Substitutions in a minibinder against a DUF3227 protein

The target is a DUF3227 domain-containing protein from the TACK group.

Target sequence: MNEMLDAVDRIVLEAIDEALSILGDKGRESIYYFIEREYLIEKEDIPSNLKKFSDCLHLIFGIGSNVIERHIINTLKKKANVEVKLDDDLDFVESMEIVKGIIRKKVSMT

Starting binder: MKKPKEYFFDFLPDDFSHFAKFFVKEFIRDLRKRGKDSRSEARRLALQTVDRFLRFLIRHLEDEGDEELLEFVRRMIEAVEEVFRELEEKE

Predicted structure:
């Protein structure tokens, strides 16, 4: 049970890590440093703290956070080979939980 | 010509140049959804996002005492502010 949740969260973390590479290595590491220091969330725990992560992005980027969040969702869908159509107005956390649910079903079918 | 505005992103370090260019493209997409096709406005929004991020970083990095990274971030803020002023003067 926990290994399946860890597997899904690992894929989510990999997608976040890949998506944030648009900030470059220094930009990405600065985000992880900030959230760990200010929110007391380790990088590995971001997939289980998506609401706080979203709040952190909005604090840092303002309106630009929506672009980053969309990029994360699209990266996750591509990385996990998930082809779900999401409403453009759907909240980041809701969108991520939908995609995580689909991934969880795929992993459990083995 | 269109090339001079793109040169501002070229003097940013690769990490931040990719960040800025990505935002320009995504803001163009968002503006088109609202019936607008303005590269100038997309650049303005992208530069505001970059400036906000850099100012946020410098505030927190001052607390950590990483002087080399702080100086780098300060130089990037100056470069972004100059581009931002040029865009405002044109509009």
């Amino acid at each position: 049970m926990n290994e399946m949740l860890d597997a899904v969260d690992r894929i989510v973390l990999e997608a976040i890590d890949e998506a944030l590479s648009i900030l470059g290595d220094k930009g990405r590491e600065s985000i992880y440093y900030f959230i760990e220091r200010e929110y007391l969330i380790e990088k590995e725990d971001i997939p289980s703290n998506l609401k706080k992560f979203s709040d952190c992005l909005h604090l840092i980027f303002g309106i630009g956070s929506n672009v980053i969040e969309r990029h994360i969702i699209n990266t996750l869908k591509k990385k996990a080979n998930v082809e779900v159509k999401l409403d453009d107005d759907l909240d980041f956390v809701e969108s991520m939980e939908i995609v995580k649910g689909i991934i969880r079903k795929k992993v459990s079918m083995t | 010509m269109k090339k001079p505005k793109e040169y501002f992103f070229d003097f940013l370090p690769d990490d931040f140049s990719h960040f800025a260019k990505f935002f320009v493209k995504e803001f163009i997409r968002d503006l088109r959804k609202r019936g607008k096709d303005s590269r100038s406005e997309a650049r303005r929004l992208a530069l505001q996002t970059v400036d906000r991020f850099l100012r946020f970083l410098i505030r927190h990095l001052e607390d950590e005492g990483d002087e080399e990274l702080l100086e780098f971030v300060r130089r990037m803020i100056e470069a972004v502010e100059e581009v931002f002023r040029e865009l405002e003067e044109k509009e």

All structures and binding effects here are computed, not measured.

1. Q: The binder takes Pro13 to Ser, Asp15 to Glu, Phe22 to Trp and His60 to Phe. Pro13 has no steady contact; on the target, Asp15 touches Gly24, Phe22 meets Ile22, Val67 and His71, and His60 meets Phe34 and Glu38. Is binding expected to hold, rise or fall? A: Likely to hold, so the starting design remains the current lead. Trp22 adds target Ile68, Phe60 moves to Ser30 and Tyr33, and Glu15 leaves Gly24. Gains and losses may cancel.

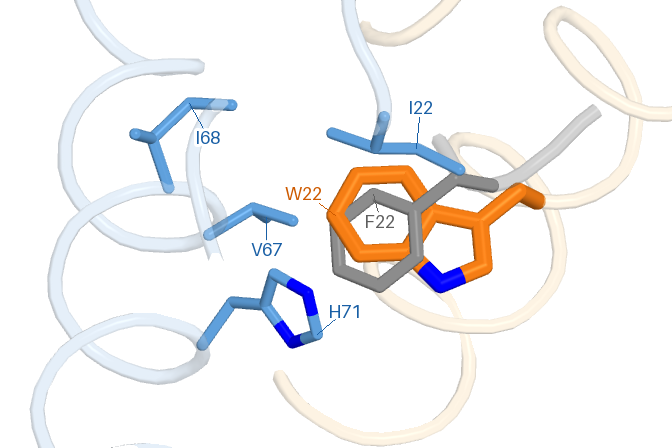
Phe22 to Trp by target Ile22, Val67, Ile68 and His71, with the old side chain gray, the new orange and the target blue. Here and below, any dashes link polar atoms that lie close in one sampled model; the text goes by what most predictions agree on, which may be fewer bonds.

2. Q: Binder Phe22 goes to Ile, Phe56 to His, Leu57 to Tyr and Glu64 to Asp. The last three, in helix 3, touch the target's Phe34/Leu59/Ile60 patch, Ser30 and Arg37 respectively. Does predicted binding weaken? A: Yes, greatly, and no reliable complex emerges. Replacing two phenylalanines may cost too much nonpolar packing.

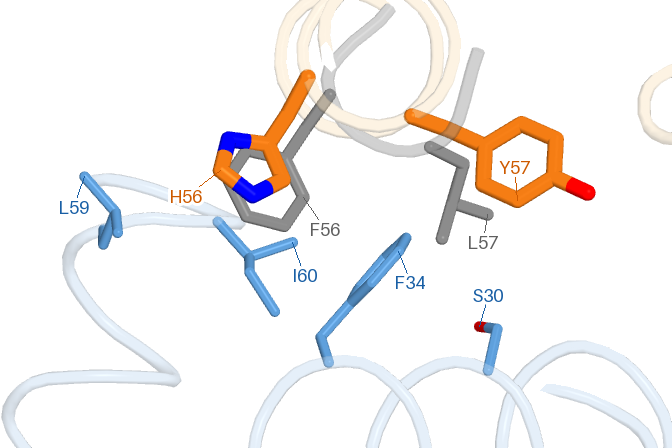
Phe56 to His and Leu57 to Tyr near target Ser30, Phe34, Leu59 and Ile60.

3. Q: Any predicted penalty from Phe19 to Gly, Thr49 to Asp and His60 to Phe? Binder Phe19 rests on target Leu23 and Phe61, and Thr49 on Phe61 and Gly64. A: Yes, a large one, leaving the binder's placement uncertain. Phe60 is tolerated in trial 1, so suspicion falls on removing a ring and adding a charge beside target Phe61.

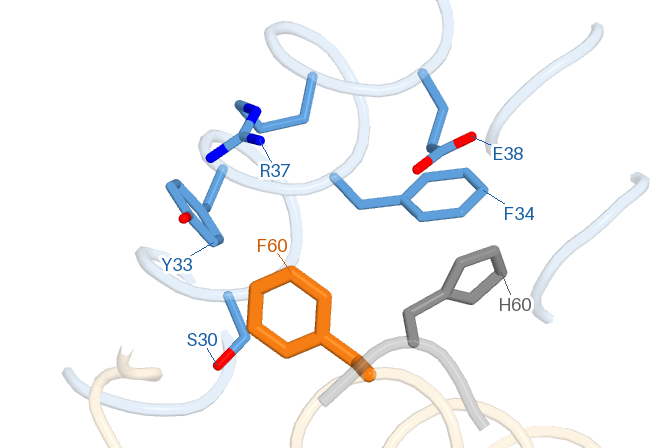
His60 to Phe near target Tyr33, Phe34 and Glu38.

4. Q: Binder Phe53 lies against target Gly27, Ile31, Ile60 and Phe61. Do Phe19 to Ser, Phe22 to Met, Phe53 to Leu and Leu57 to Lys improve or worsen modelled binding? A: They worsen it sharply, with no dependable pose. Losing three rings probably strips the hydrophobic center of the interface.

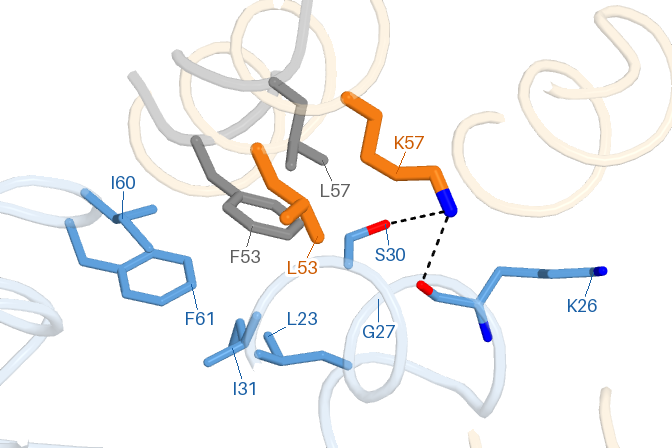
Phe53 to Leu and Leu57 to Lys near target Ser30, Ile31 and Phe61.

5. Q: Binder Glu64 forms a salt bridge with target Arg37. What does Glu64 to Phe do to the computed interaction? A: Nothing notable. The ring only grazes target Lys26, while binder Arg29 pairs with target Asp88. The original bridge seems dispensable.

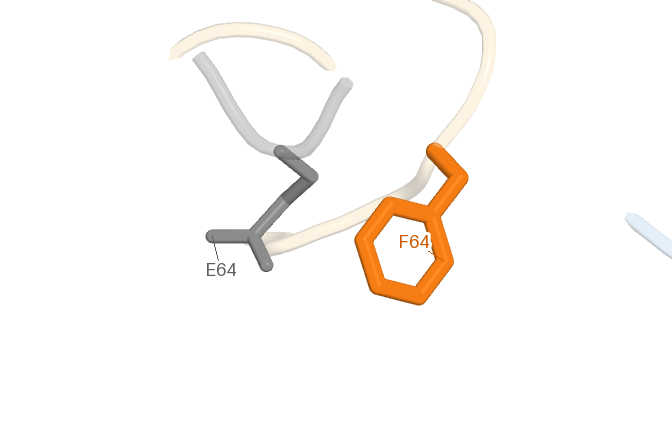
Glu64 to Phe, with no target residue close enough to draw.

6. Q: Binder Arg52 hydrogen-bonds to the backbone of target Leu59 and lies along Ile60, Phe61 and Gly62. With Asp15 to Arg, Arg52 to Trp and Phe53 to Ser, is binding expected to hold, rise or fall? A: Likely to fall steeply; the model cannot place the binder confidently. Serine probably leaves the ring's space empty, and tryptophan may not reproduce arginine's hydrogen bond.

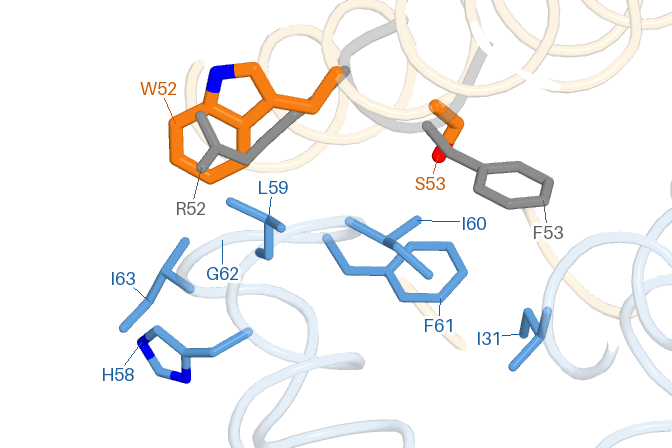
Arg52 to Trp and Phe53 to Ser near target Leu59, Ile60 and Phe61.

7. Q: Do Asp15 to Glu, Phe53 to Tyr and His60 to Phe, at binder sites facing target Gly24, Phe61 and Phe34 respectively, weaken predicted binding? A: No, it looks unaffected. Tyr53 packs against target Leu23 and Phe61, and Phe60 against Ser30 and Tyr33. Keeping a ring at 53 may preserve enough packing.

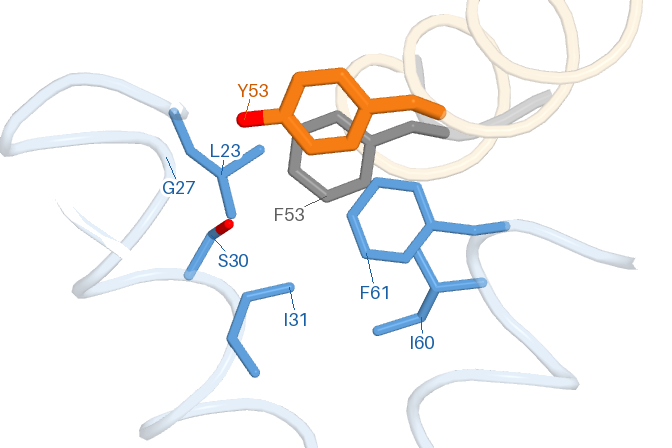
Phe53 to Tyr near target Leu23, Ile60 and Phe61.

8. Q: Binder His18, in helix 2, only brushes target Ile22. Any predicted penalty from His18 to Asn? A: None, and no bonus either. Asn18 makes no lasting contact, suggesting a peripheral position.

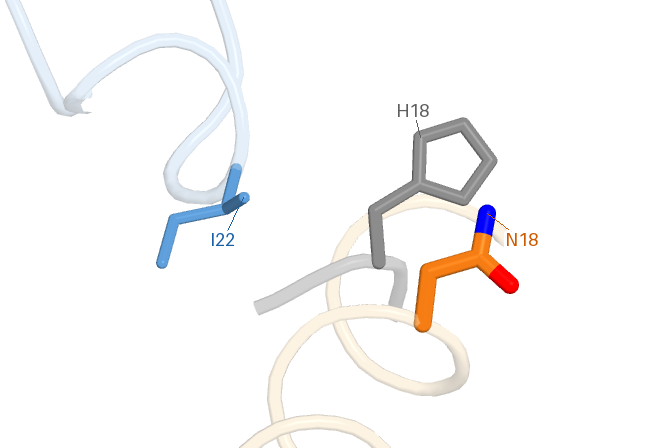
His18 to Asn beside target Ile22.

9. Q: Binder Glu26 pairs with target Arg70, and binder Arg29 sits near that same positive charge. Do Phe22 to Leu, Glu26 to Asp, Arg29 to Lys and Phe53 to Lys improve or worsen modelled binding? A: They worsen it greatly, and no trustworthy pose remains. Lys53 would put a charge among nonpolar residues, and the shorter Asp26 may miss its partner.

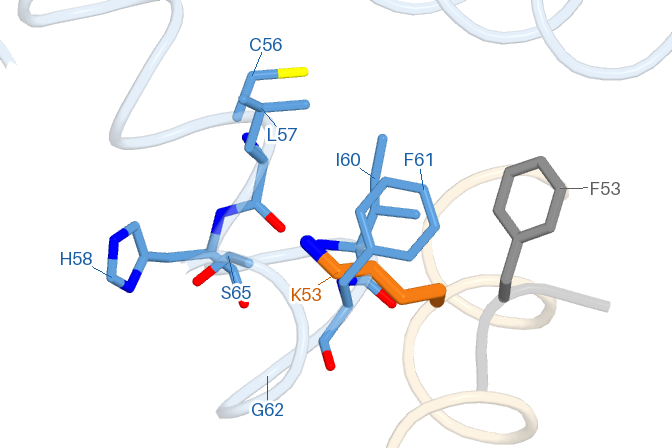
Phe53 to Lys, overlaid on the earlier pose, near target His58, Ile60 and Phe61.

10. Q: What does binder His18 to Val, at the light contact with target Ile22, do to the computed interaction? A: The interaction holds. Valine finds no steady partner either, so polarity here seems to matter little.

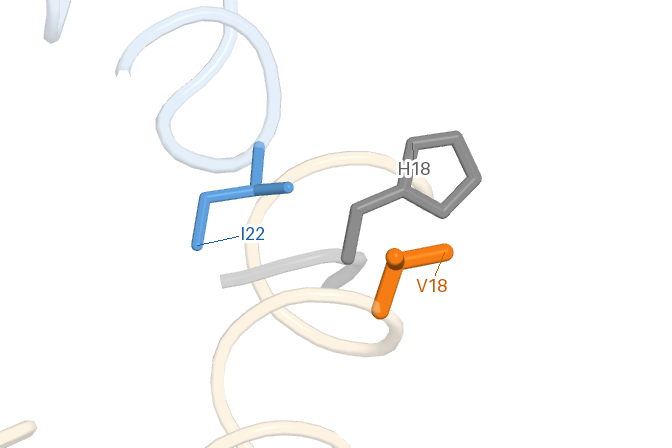
His18 to Val beside target Ile22.

11. Q: Glu64 to Gln neutralizes the binder's partner for target Arg37. Is binding expected to hold, rise or fall? A: Likely to hold. Gln64 skims target Tyr33, and binder Arg29 again pairs with target Asp88, perhaps compensating.

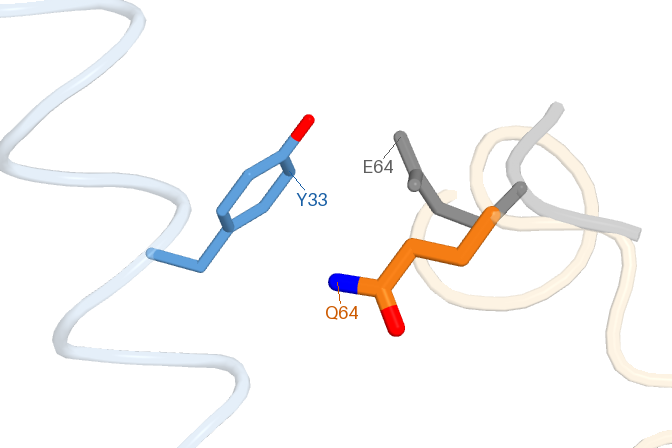
Glu64 to Gln beside target Tyr33.

12. Q: Binder Glu6 and Phe16 have no steady target contact, while Asp15 touches target Gly24 and His60 touches Phe34 and Glu38. Do Glu6 to Gln, Asp15 to Glu, Phe16 to Val and His60 to Phe weaken predicted binding? A: No, they strengthen it, and all four enter the current lead. The pose shifts: Phe60 covers target Glu29, Ser30 and Tyr33, and binder Glu64 pairs with target Lys26. Glu15 and Phe60 appear in neutral trials too, so Gln6 or Val16 may help indirectly, though neither is tested alone.

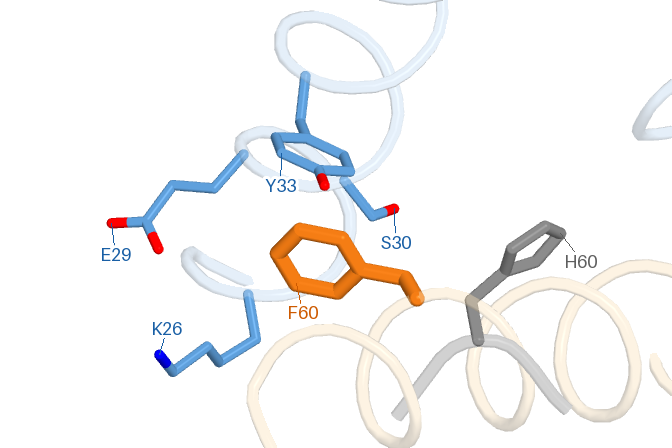
His60 to Phe near target Lys26, Glu29, Ser30 and Tyr33.

13. Q: Any predicted penalty from Lys5 to Arg, at a site in the binder's helix 1 without steady target contact? A: Neither penalty nor bonus. Arginine keeps the charge and also stays clear of the target.

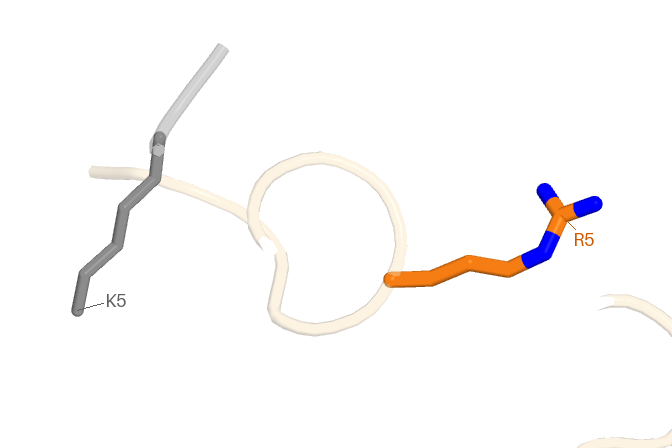
Lys5 to Arg, with no target residue close enough to draw.

14. Q: Binder Lys33 now lies against target Asp88 and near Arg70. Does Lys33 to Arg improve or worsen modelled binding? A: Neither; it looks neutral. Arg33 gains a salt bridge to Asp88, but lingering repulsion from Arg70 may limit its worth.

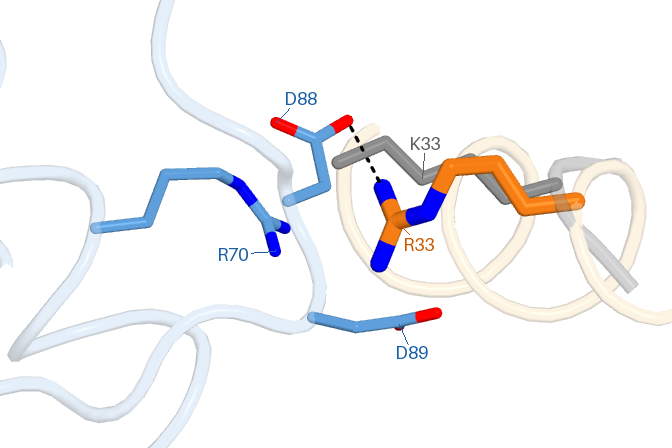
Lys33 to Arg near target Arg70, Asp88 and Asp89.

15. Q: Binder Leu45 grazes target Ile63, while Phe22 still meets target Val67 and Arg52 still bonds to Leu59. What do Phe22 to Leu, Leu45 to Glu and Arg52 to Tyr do to the computed interaction? A: They loosen it drastically, leaving no convincing complex. Disturbing two separate anchors at once is a plausible cause.

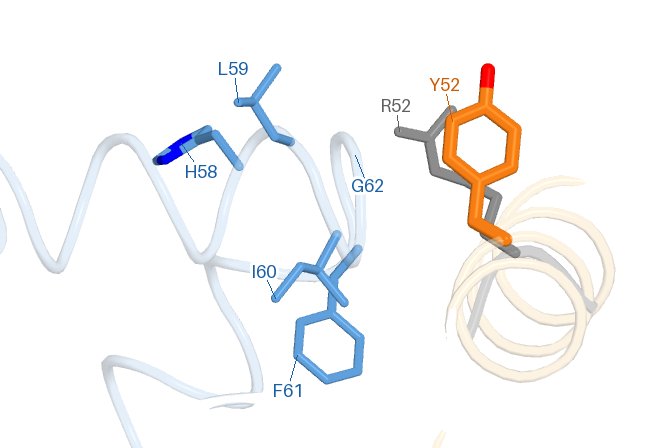
Arg52 to Tyr near target Leu59, Phe61 and Gly62.

16. Q: Binder Leu57 now only skims target Lys26 and Ser30. With Phe22 to Gln, Arg29 to Met, Arg52 to His and Leu57 to Asp, is binding expected to hold, rise or fall? A: Likely to fall a long way. His52 still bonds to the target backbone, but the pose shifts, Gln22 barely reaches target Ile22, and binder Glu26 loses target Arg70. Helix 2 seems to lose its grip.

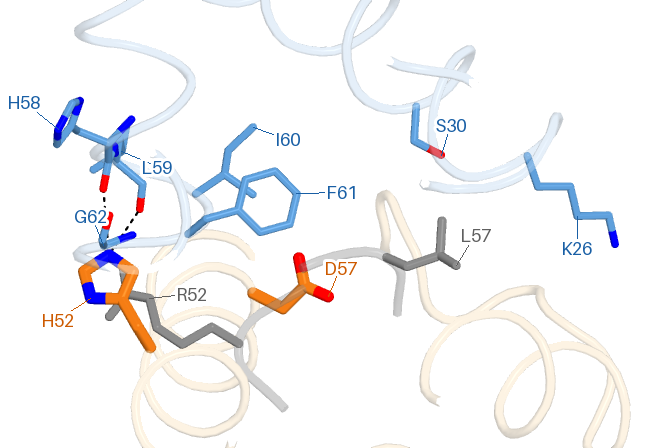
Arg52 to His and Leu57 to Asp near target Ser30, Leu59 and Gly62.

17. Q: Binder Phe56 now packs against target Ser30, Phe34 and Ile60. Does Phe56 to Tyr weaken predicted binding? A: No, it strengthens it, and Tyr56 joins the current lead. It keeps Phe34 and Ile60 and hydrogen-bonds to target Leu59's backbone, while binder Arg59 gains a salt bridge to target Glu38. The hydroxyl probably adds a polar contact without sacrificing ring packing.

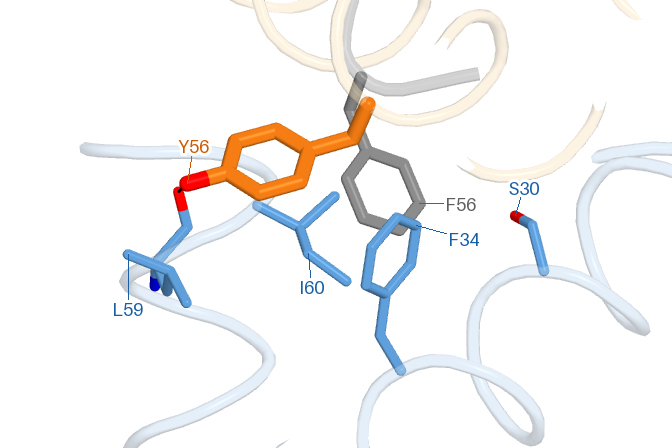
Phe56 to Tyr near target Ser30, Phe34, Leu59 and Ile60.

18. Q: Binder Ala20 has no steady contact, Phe23 covers target Gly64, Val67 and Ile68, and Leu69, in helix 4, touches target Lys26. Any predicted penalty from Ala20 to Val, Phe23 to Leu and Leu69 to Glu? A: None; it is a bonus, and all three are kept. Leu23 retains only Val67, while Glu69 takes over the Lys26 salt bridge from binder Glu64. That pairing may help, but no substitution is isolated.

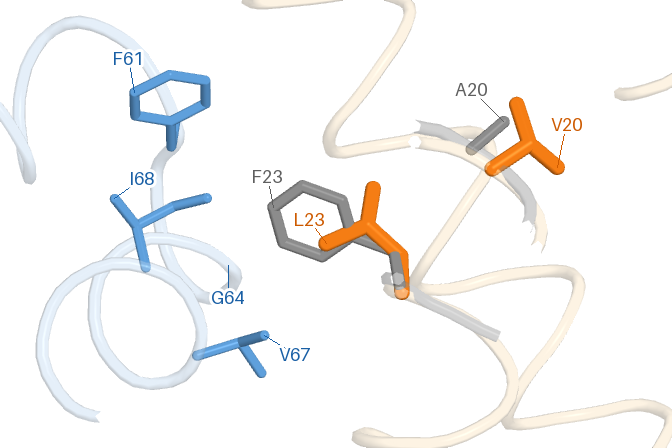
Phe23 to Leu and Ala20 to Val near target Phe61, Gly64, Val67 and Ile68.

The best design combines trials 12, 17 and 18 and is predicted to bind far better than the start.

Final binder: MKKPKQYFFDFLPDEVSHFVKFLVKEFIRDLRKRGKDSRSEARRLALQTVDRFLRYLIRFLEDEGDEEELEFVRRMIEAVEEVFRELEEKE

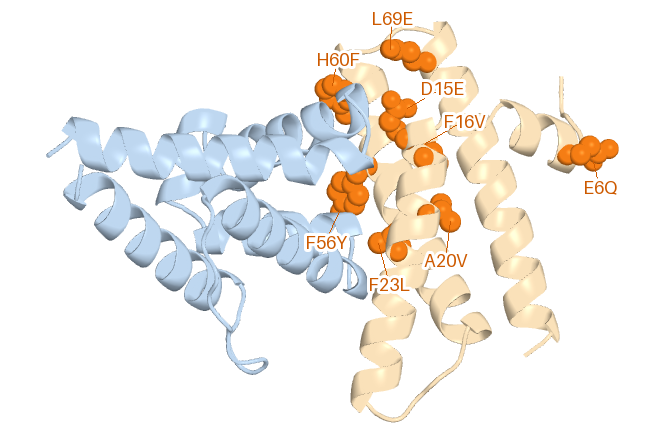
The final complex, with the target pale blue, the binder pale orange and changed side chains as orange spheres.

The predictions favor aromatic rings at binder positions 19, 22 and 53, against the target's hydrophobic surface of Ile22, Leu23, Ile60, Phe61 and Val67. Tyrosine at 56 is the only gain traced to a single substitution, although its hydrogen bond does not persist in the final model. Phe60 fits against target Tyr33, and leucine suffices at 23.

Around this center, the favored design uses Arg52 to bond to the target's Leu59 backbone. It pairs binder Glu26 and Asp30 with target Arg70, Arg59 with Glu38, Asp63 with Arg37, and Glu69 with Lys26. Binder positions 5, 18, 33 and 64 tolerate the changes tried.

The predictions argue against nonaromatic residues at 19, 22 or 53 and against replacing Arg52. Every variant carrying such a change fares far worse, though always with other substitutions alongside.